The target is NAD kinase (nadK) from Syntrophomonas wolfei subsp. wolfei: MKIILVNNRFKENTEKKAQEIAGQLSALNVEVIIDNGLDEPYAGTVDFIMVLGGDGTMLRAARRYGQRAIPVLGVNMGTVGFLSNIEINELAEYLPLILREEYSLEARMMLEVAVFQQQSLLTRVFCLNELLLRSNSPRMLSFALEISGQKLEPYRGDGLIVSTTTGSTAYSLSAGGPIADPQLDAFIVTPVASHIINKRPLVVSPEREISLHLLEEREAIIGIDGQIKMDFGAENRVLIKRAPHPLLMVNLKAKPFFTSIDRSLQRQ

The starting binder is an antibody Fv, with chains VH and VL: VH: QVQLVQSGAEVKKPGASVKVSCKGSGYTFTGYYMYWVRQAPGQGLEWIGVINPDSGDTTYNQKFKDRATMTVDKSISTAYMELSRLRSDDTAVYYCARGHEYETYLDYFDLWGQGTLVTVSS VL: DIVMTQSPDSLAVSLGERATINCKSSQSVLYDYDNKNYLTWYQQKPGQPPKLLIYWASYRESGVPDRFSGSGSGTDFTLTISSLQAEDVAVYHCQQYYSTPLTFGQGTKLEIK

Structure prediction before any mutation:
């Protein structure tokens, strides 16, 4: 059995704990690959991914490995979020179940984001929470949103968020979007400080294609999962689709989403 | 050992072209953005552009867009930068550099080549 | 384009004393979405390429001595060498990576007094 341990090198206590866990797994004849964020993603075949840290570390793991249909377990290291399943002090208790593959999986929709310059693909990324299009100056953006080729009336404001249902409790919520059940597949399209009175958040079928481009020359940026930043200008276009594969999140311990919403949001 | 090794110094006349090479070793070459930066004598650093070595896609500093061409031969883990219509003020040390992040080109550089001096004189 | 301005252009400091180099950007390089300053410091010794010291304004690269520290936010940034050593003689550059074109300060030459 081969496992990837994902940690964040910049979180002081996770690197030491990752080495400890790697030692425990090696003693059980489990091959361990450590991904601390410094190198490119491991390309070889693995059976399981264990994420040591908070939601931010999980977001990076999802971008790196989410399209490979590998079970991913979130292990909380102290900061409670939406994406961890067990606590670090419970790992030893659950480890036998992990090794016997005695757990359930919850599928979480991901976005496929393609950024173009004119007709050329610049980059393609997958993300778990959201794409943000935003002004890179005090000036408002004027931009076009197309949904499956259907042009909406132009947007004017600070920007737009296109999120998954998992991302509905992240930046989309702060911008006025709805909380969505993460078991649903949908896009949530949330304007950021819109100056157009009737631009409401939209919930859109995951089968749609979403396209964004600027209508004026302005300095803008694309943000991905609150962690990746890219320039975006009048020569650029972004296309957003449902990713081919969902993130397969491991459930070892029941975590009732609806009964814990208020508590989870207070801790954000 | 992780390193970037560049081609040797060049002397060119105005109007000519120069092609500088940069070979990456000790890491997965196609997994990181490659940048080109120059430094004129006694001057600061100036970004020329960036290439994705996997796709070949490029973004140039507008100042160089019509004269610079960045390419990659990924079979030999080598990046190239060609600067055409050389002028005396193109005299500089030309560096290749690797970004730390593979998902974006808005980045800082954690690995630099040794530099290639290009002298343009009549 | 974001213009990066360093001060002073050159600096002479006695061994063991504190050296301070400033970098100012023409617009904020703080991205409020991730709350990070997209600012990096490099050291460049004579005849050598630049070497990474500090990223995200304040994070020290692995292997860089503790006497190097970065501080500041938004538009104003500082590199501090708490106790100057002989091997710290170099030109120091700041760089922003908030937007393209990626731009550098003009450099600050640090010498032993």
């Amino acid at each position: 059995m081969k496992i990837i341990l994902v940690n964040n090198r910049f979180k002081e206590n996770t690197e030491k704990k990752a080495q400890e866990i790697a030692g425990q797994l090696s003693a059980l004849n489990v091959e361990v690959i450590i991904d601390n964020g410094l190198d490119e993603p491991y390309a070889g075949t693995v059976d399981f991914i264990m994420v040591l840290g908070g939601d931010g570390t999980m977001l990076r793991a999802a971008r790196r490995y989410g399209q490979r249909a590998i079970p991913v377990l979130g292990v909380n290291m102290g900061t409670v979020g939406f994406l961890s399943n067990i606590e670090i002090n419970e790992l030893a208790e659950y480890l036998p179940l992990i090794l016997r593959e005695e757990y359930s999986l919850e599928a979480r929709m991901m976005l496929e984001v393609a950024v173009f310059q004119q007709q050329s693909l610049l980059t393609r990324v997958f993300c778990l929470n959201e794409l943000l299009l935003r002004s890179n100056s005090p000036r408002m953006l004027s931009f076009a949103l197309e949904i499956s080729g259907q042009k909406l009336e132009p947007y004017r404001g600070d920007g737009l968020i296109v999120s998954t249902t998992t991302g509905s409790t992240a930046y989309s919520l702060s911008a006025g979007g709805p909380i969505a059940d993460p078991q649903l597949d949908a896009f949530i399209v949330t304007p950021v400080a819109s100056h157009i009175i009737n631009k409401r958040p939209l919930v859109v079928s995951p089968e749609r294609e979403i396209s964004l481009h600027l209508l004026e020359e302005r300095e803008a940026i694309i943000g991905i999962d609150g962690q990746i930043k890219m320039d975006f200008g009048a020569e650029n276009r972004v296309l957003i689709k449902r990713a081919p594969h969902p993130l397969l999140m491991v459930n070892l311990k029941a975590k009732p989403f609806f009964t814990s919403i208020d508590r989870s949001l207070q801790r954000q | 050992q992780v390193q970037l090794v560049q081609s040797g110094a060049e002397v060119k006349k105005p109007g000519a072209s120069v092609k500088v090479s940069c070979k990456g070793s000790g890491y997965t070459f196609t997994g990181y953005y490659m940048y080109w930066v120059r430094q004129a004598p006694g001057q600061g650093l100036e970004w020329i552009g960036v290439i994705n070595p996997d796709s070949g896609d490029t973004t140039y500093n507008q100042k160089f867009k019509d004269r610079a061409t960045m390419t990659v031969d990924k079979s030999i883990s080598t990046a190239y930068m060609e600067l055409s219509r050389l002028r005396s003020d193109d005299t500089a040390v030309y560096y290749c550099a690797r970004g730390h992040e593979y998902e974006t080109y808005l980045d800082y550089f954690d690995l630099w080549g040794q530099g290639t001096l290009v002298t343009v004189s009549s | 384009d974001i213009v990066m301005t360093q001060s002073p252009d050159s600096l002479a400091v006695s061994l063991g004393e504190r050296a301070t180099i400033n970098c100012k950007s023409s617009q904020s390089v703080l991205y409020d979405y991730d709350n990070k300053n997209y600012l990096t410091w490099y050291q460049q010794k004579p005849g050598q390429p630049p070497k990474l010291l500090i990223y995200w304004a304040s994070y020290r690269e692995s292997g860089v001595p503790d006497r190097f520290s970065g501080s500041g936010s938004g538009t104003d940034f500082t590199l501090t060498i708490s106790s100057l050593q002989a091997e710290d003689v170099a030109v120091y550059h700041c760089q922003q990576y908030y937007s393209t074109p990626l731009t550098f300060g003009q450099g600050t030459k640090l010498e032993i007094k």

The site includes target strands carrying L121, L122, T123, R134 and the stretch from I228 to D231, along with helical R63 and R64 and loop residues such as R9, F10 and E40. Binder residues are marked VH or VL, and all others belong to the target. Numbering is sequential along each chain and follows no antibody scheme. All structures and binding effects here are computed, not measured.

## Mutant 1

Problem: The starting design receives D to G at VH position 57 (CDR-H2) and G to D at VH position 99 (CDR-H3). Is predicted binding diminished?

Solution: No, it is just as poor as before. Neither design settles into a reliable pose on the target, so there are no contacts to interpret. Neither edit is kept.

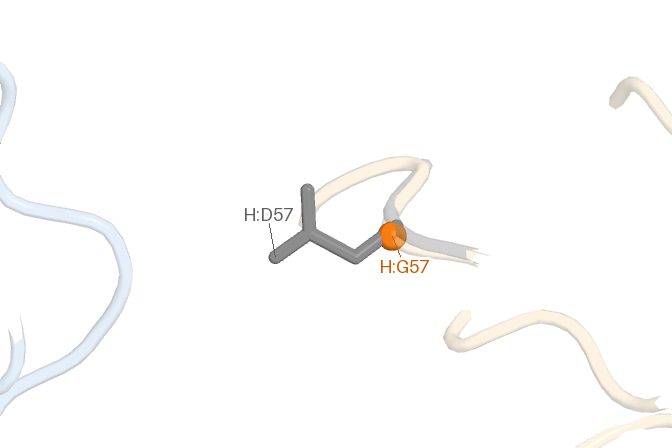
D to G at VH position 57, with the old binder laid onto the new pose, the old residue gray and the new orange; target residues, otherwise blue, are too distant to appear. In every panel, a dashed line is a polar contact in that particular model; a bond that most other predictions lack is treated as absent in the text.

## Mutant 2

Problem: Will the target be bound less tightly in the model after N to D at VH position 52 and D to G at VH position 57, both in CDR-H2?

Solution: No, it is predicted to be bound far more tightly. A defined pose appears, with VH D52 grazing L122 and VH G57 grazing L121 and L122. Glycine may help by removing a charge beside these leucines or by letting the loop bend, although it does not rescue mutant 1. With both edits, this becomes the best design so far.

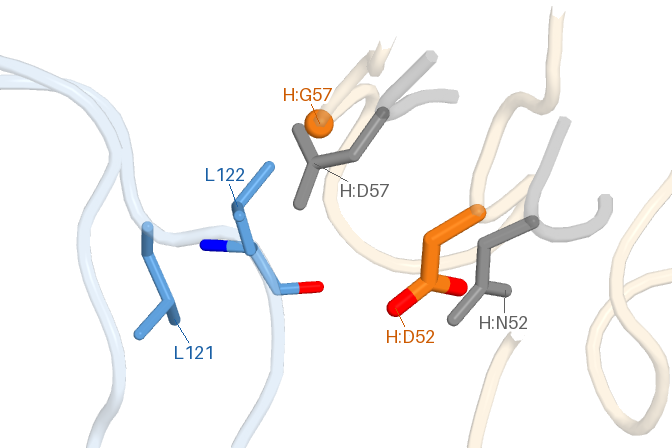
D to G at VH position 57 and N to D at VH position 52, with target L121 and L122.

## Mutant 3

Problem: Would D to N at VH position 52, with H to P at VH position 100 (CDR-H3), tighten or loosen the modelled grip?

Solution: Loosen it greatly, by prediction. Beforehand, VH D52 only brushes L122 and VH H100 has no lasting contact, yet afterward no reliable pose remains. Proline restricts the backbone and may distort CDR-H3, though this comparison cannot separate the edits. Both are discarded.

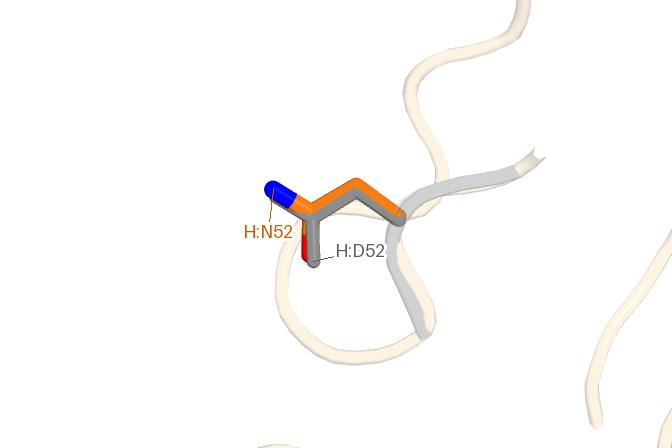
D to N at VH position 52, with the old binder laid onto the new pose and no target residue near enough to draw.

## Mutant 4

Problem: Predict the direction in which affinity shifts with V to R at VH position 50 (CDR-H2) and D to N at VH position 52.

Solution: Neither direction; predicted affinity is about unchanged. VH N52 forms a hydrogen bond to the L122 backbone that aspartate lacks, and VH R50 just reaches D231, whereas valine has no stable contact. VH Y105 gains packing against M230, but VH E103 loses its salt bridge to R63, and both it and VH T104 stop packing against I228. Gains and losses may cancel. Mutant 2 remains the best design so far.

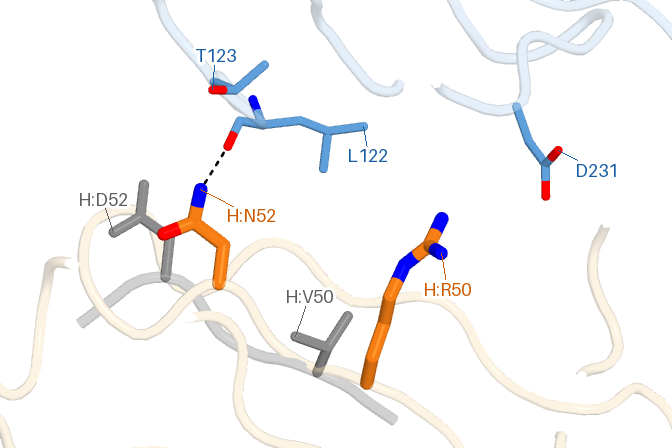
D to N at VH position 52 and V to R at VH position 50, with target L122, T123 and D231.

## Mutant 5

Problem: Is predicted binding diminished with D to N at VH position 52 and D to S at VL position 32 (CDR-L1)?

Solution: No; it is predicted to be greatly enhanced. VH N52 again bonds to the L122 backbone, plausibly because its amide can donate a hydrogen bond and aspartate cannot. VH Y33 also bonds to that backbone, VH Y105 settles against M230, and VL Y98 meets I221.

There are losses too: serine gives up the salt bridge from VL D32 to R134, and CDR-H3 loses the same R63 and I228 contacts as in mutant 4. Neither edit alone can claim the gain, and both carry forward.

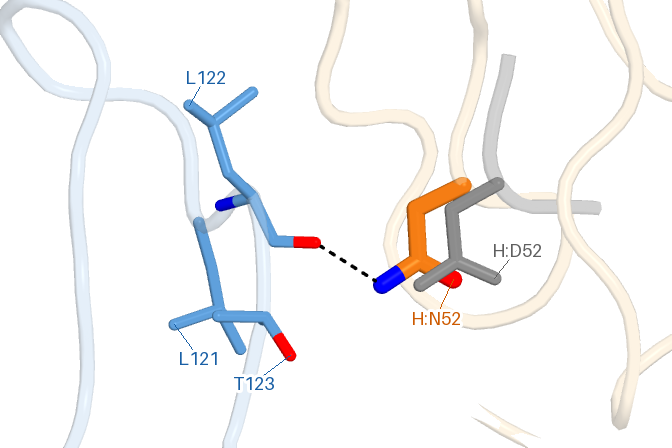
D to N at VH position 52, with target L121, L122 and T123.

## Mutant 6

Problem: Will the target be bound less tightly in the model after H to L at VH position 100 and S to D at VL position 32?

Solution: No, tighter binding is predicted. VL D32 recovers its salt bridge to R134, while VH E103 pairs with R63 and lies against V125 and I228. VH position 100 merely trades a glancing contact with R9 for one with L38. The restored charge pairs may outweigh the lost packing of VH Y102 with E40 and VL S99 with D231.

This is now the best design so far. It differs from mutant 3 only at VH position 100, which implicates proline in that result.

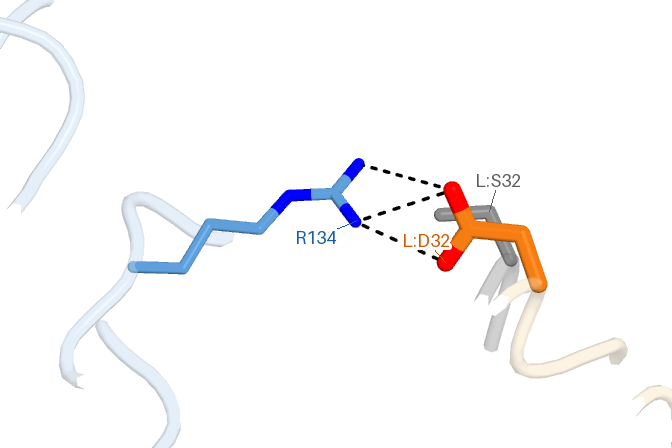
S to D at VL position 32, with target R134.

## Mutant 7

Problem: Would L to H at VH position 100, with L to R at VL position 102 (CDR-L3), tighten or loosen the modelled grip?

Solution: The predicted grip is far looser. VL R102 makes a salt bridge to D231 where leucine has no lasting contact, and VH H100 brushes R9 instead of L38. VH Y102 gains contact with E40, and VL Y33 with E130 and G223, but VH E103 loses R63, V125 and I228. Accommodating the long arginine may shift the binder at the expense of CDR-H3. Mutant 6 stands.

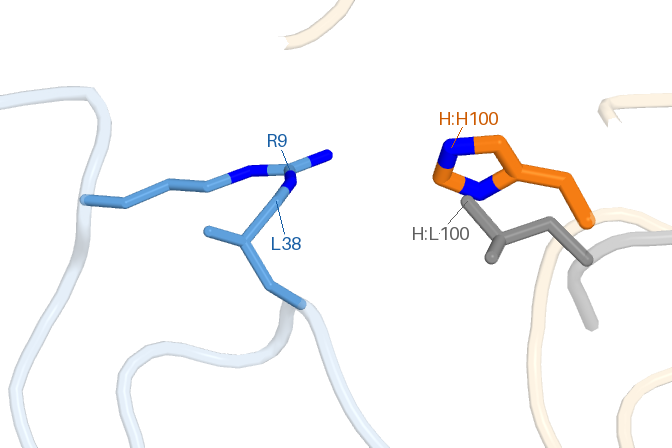
L to H at VH position 100, with target R9 and L38.

## Mutant 8

Problem: Predict how affinity shifts with L to H at VH position 100 and T to S at VH position 104, both in CDR-H3.

Solution: In neither direction; computed affinity stays about level. Serine keeps the hydrogen bond to the K229 backbone but, lacking threonine's methyl group, loses the packing against I228. VH H100 has no stable contact, and VH Y102 leaves P41. New CDR-H2 contacts with S120 and L122 may compensate. Neither edit is kept.

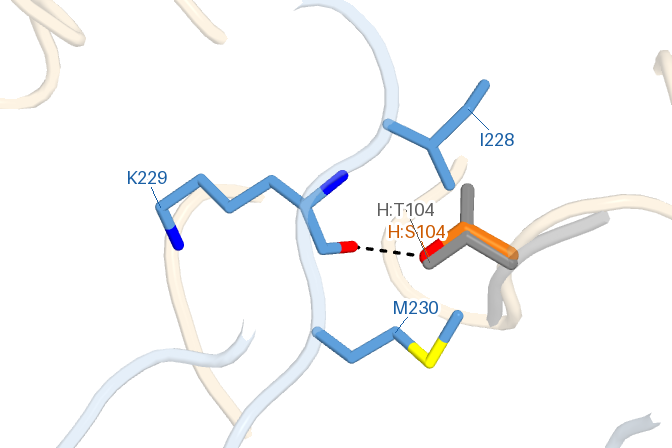
T to S at VH position 104, with target I228, K229 and M230.

## Mutant 9

Problem: Is predicted binding diminished with T to Y at VH position 58 (CDR-H2) and L to H at VH position 100?

Solution: No, it is essentially undiminished in the model. Tyrosine skims Q117 and L122 as threonine does, adding only a light touch on S120, and VH H100 grazes G37 and L38. VH K65 loses its salt bridge to E235 and VL T100 its packing against D231, with little apparent cost. Mutant 6 is retained.

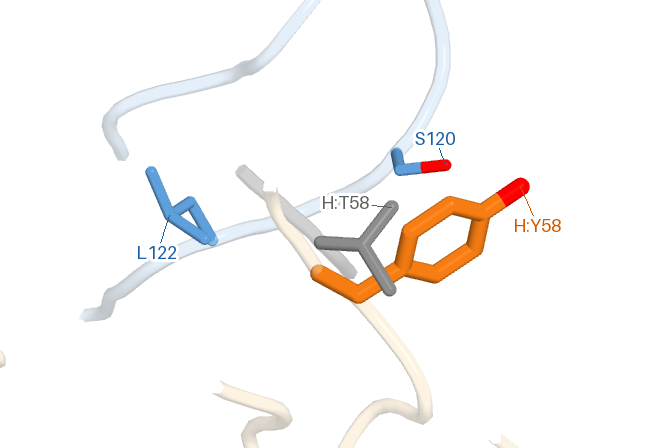
T to Y at VH position 58, with target S120 and L122.

## Mutant 10

Problem: Will the target be bound less tightly in the model after L to H at VH position 100 and Y to W at VL position 98 (CDR-L3)?

Solution: No, about equally tightly, by prediction. Tryptophan preserves tyrosine's contacts with N136, I221 and K229 and adds packing against N136. VH H100 has no lasting contact, and VL T100 stops packing against D231. The edits are dropped.

Since mutants 8, 9 and 10 all tolerate VH H100, VL R102 is the likelier cause of the decline in mutant 7.

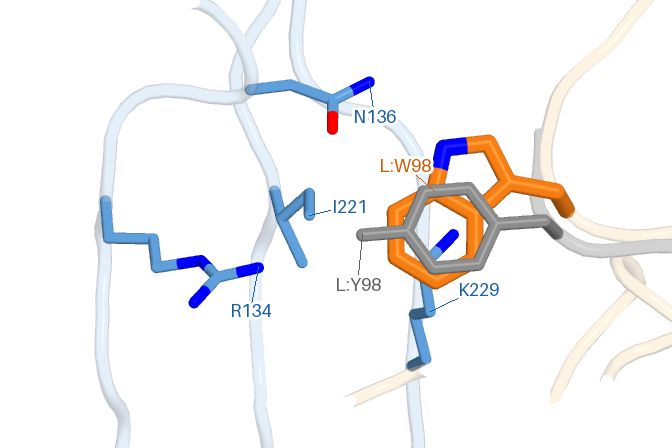
Y to W at VL position 98, with target R134, N136, I221 and K229.

## Mutant 11

Problem: VH receives Y to W at position 33 (CDR-H1), T to K at position 59 (CDR-H2), and L to R at position 100 and D to G at position 107 (CDR-H3). VL receives N to D at position 35 (CDR-L1). Would these tighten or loosen the modelled grip?

Solution: They are predicted to tighten it. VH W33 replaces tyrosine's hydrogen bonds to L122 and T123 with packing against both. VH K59 bonds to Q117 and rests on L122, which threonine only skims, and VH S55 gains a bond to the L122 backbone. VH R100 still just grazes L38, while VH position 107 and VL position 35 have no stable contact before or after.

Fuller coverage of L122 may outweigh the lost contacts of VH K65 with E235, VH E103 with V125 and VL T100 with D231, but no edit is isolated. All five carry forward.

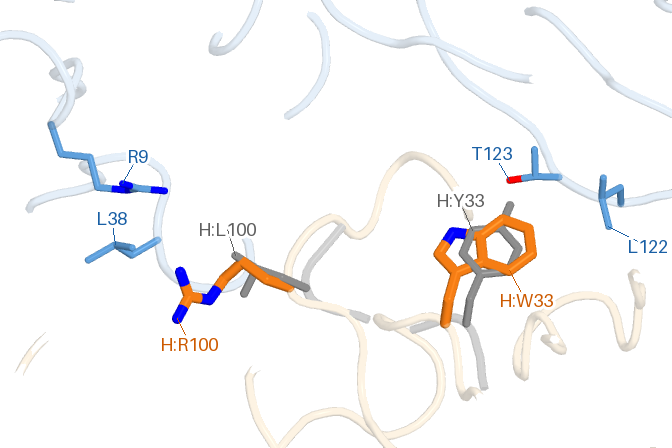
Y to W at VH position 33 and L to R at VH position 100, with target R9, L38, L122 and T123.

## Mutant 12

Problem: Predict how affinity shifts when VL receives D to E at position 32, D to N at position 35 and S to T at position 58 (CDR-L2).

Solution: Neither way; expected affinity is about the same. Glutamate keeps the salt bridge to R134, suggesting that either acid can reach it. The other edited positions stay out of lasting contact, so VL D35 seems dispensable. Mutant 11 remains the best design so far.

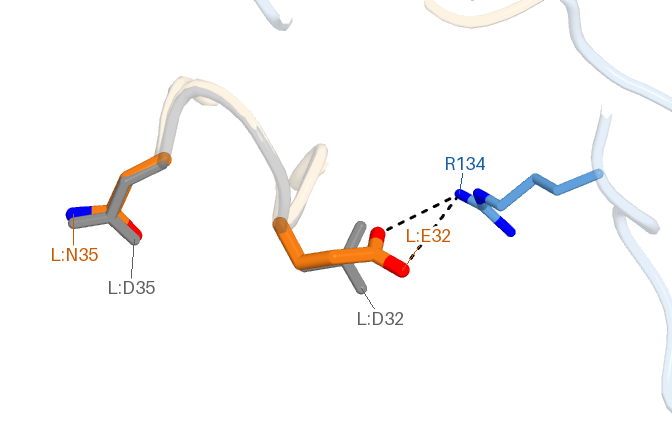
D to E at VL position 32 and D to N at VL position 35, with target R134.

## Mutant 13

Problem: Is predicted binding diminished by Y to W at VL position 98 alone?

Solution: No, it is computed to be about unchanged. Either aromatic residue lies against K229 and bonds to it through the binder's backbone, which needs no particular ring. New contacts from VH K59 and VH Y105 to D231, and from VL Y33 to G226, bring no clear benefit. Tyrosine stays.

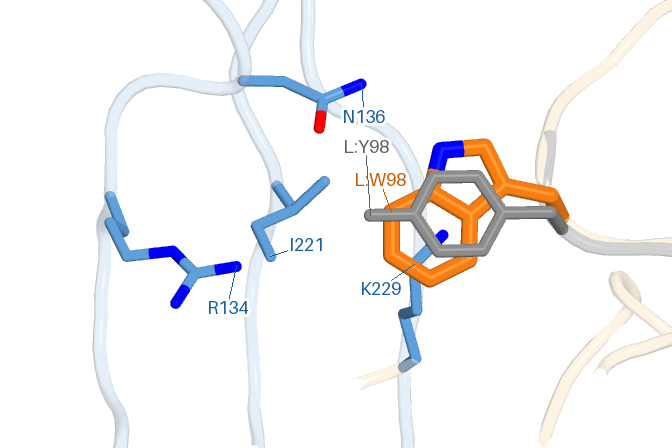
Y to W at VL position 98, with target R134, N136, I221 and K229.

## Mutant 14

Problem: Will the target be bound less tightly in the model after L to V at VH position 106 (CDR-H3) and T to K at VL position 100 (CDR-L3)?

Solution: No, the prediction is about equally tight. The shorter valine loses leucine's packing against K229 and M230. VL K100 exchanges threonine's hydrogen bonds to D231 for packing and a salt bridge. VH K59 leaves L122 to pair with D231 and E235, while VH Y32 loses packing with E40 and VH Y102 its bond to R64. The added charge pairs may only offset these losses. Neither edit is kept.

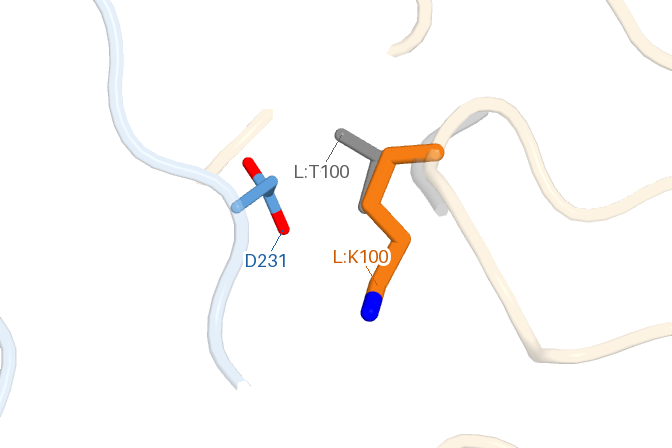
T to K at VL position 100, with target D231.

## What the predictions favor

The best design overall is mutant 11, predicted to bind far better than the start: VH: QVQLVQSGAEVKKPGASVKVSCKGSGYTFTGYWMYWVRQAPGQGLEWIGVINPDSGGTKYNQKFKDRATMTVDKSISTAYMELSRLRSDDTAVYYCARGREYETYLGYFDLWGQGTLVTVSS VL: DIVMTQSPDSLAVSLGERATINCKSSQSVLYDYDDKNYLTWYQQKPGQPPKLLIYWASYRESGVPDRFSGSGSGTDFTLTISSLQAEDVAVYHCQQYYSTPLTFGQGTKLEIK

It differs from the start by VH W33, G57, K59, R100 and G107, and VL D35.

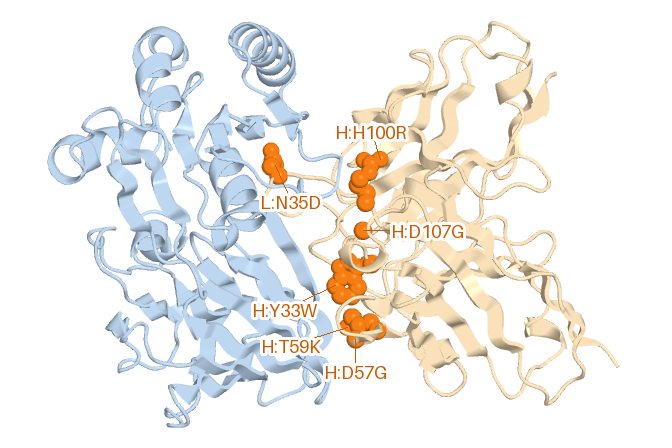
The final complex, with the target pale blue, the binder pale orange and side chains that differ from the start as orange spheres.

The predictions favor a binder that covers the target's strands and hydrogen-bonds to their backbone. Around L121 to T123, that means an aromatic at VH position 33, polar VH N52 and S55, the long VH K59 and a small VH G57. Along I228 to D231, it means a hydroxyl-bearing residue at VH position 104, packing from VH Y105 and L106, hydrogen bonds from VL T100, and aromatics around K229 at VL positions 31, 38 and 98.

They also favor acids facing the target's arginines: VH E103 for R63, and D or E at VL position 32 for R134. Tyrosines extend the interface, with VH Y32 at E40, VH Y102 at P41 and R64, VL Y33 at R134 and Y171, and VL Y55 and Y59 at F10.

The predictions argue against proline at VH position 100 and, less directly, arginine at VL position 102 and aspartate at VH position 99. A larger ring or an extra salt bridge to D231 does not by itself promise higher predicted affinity.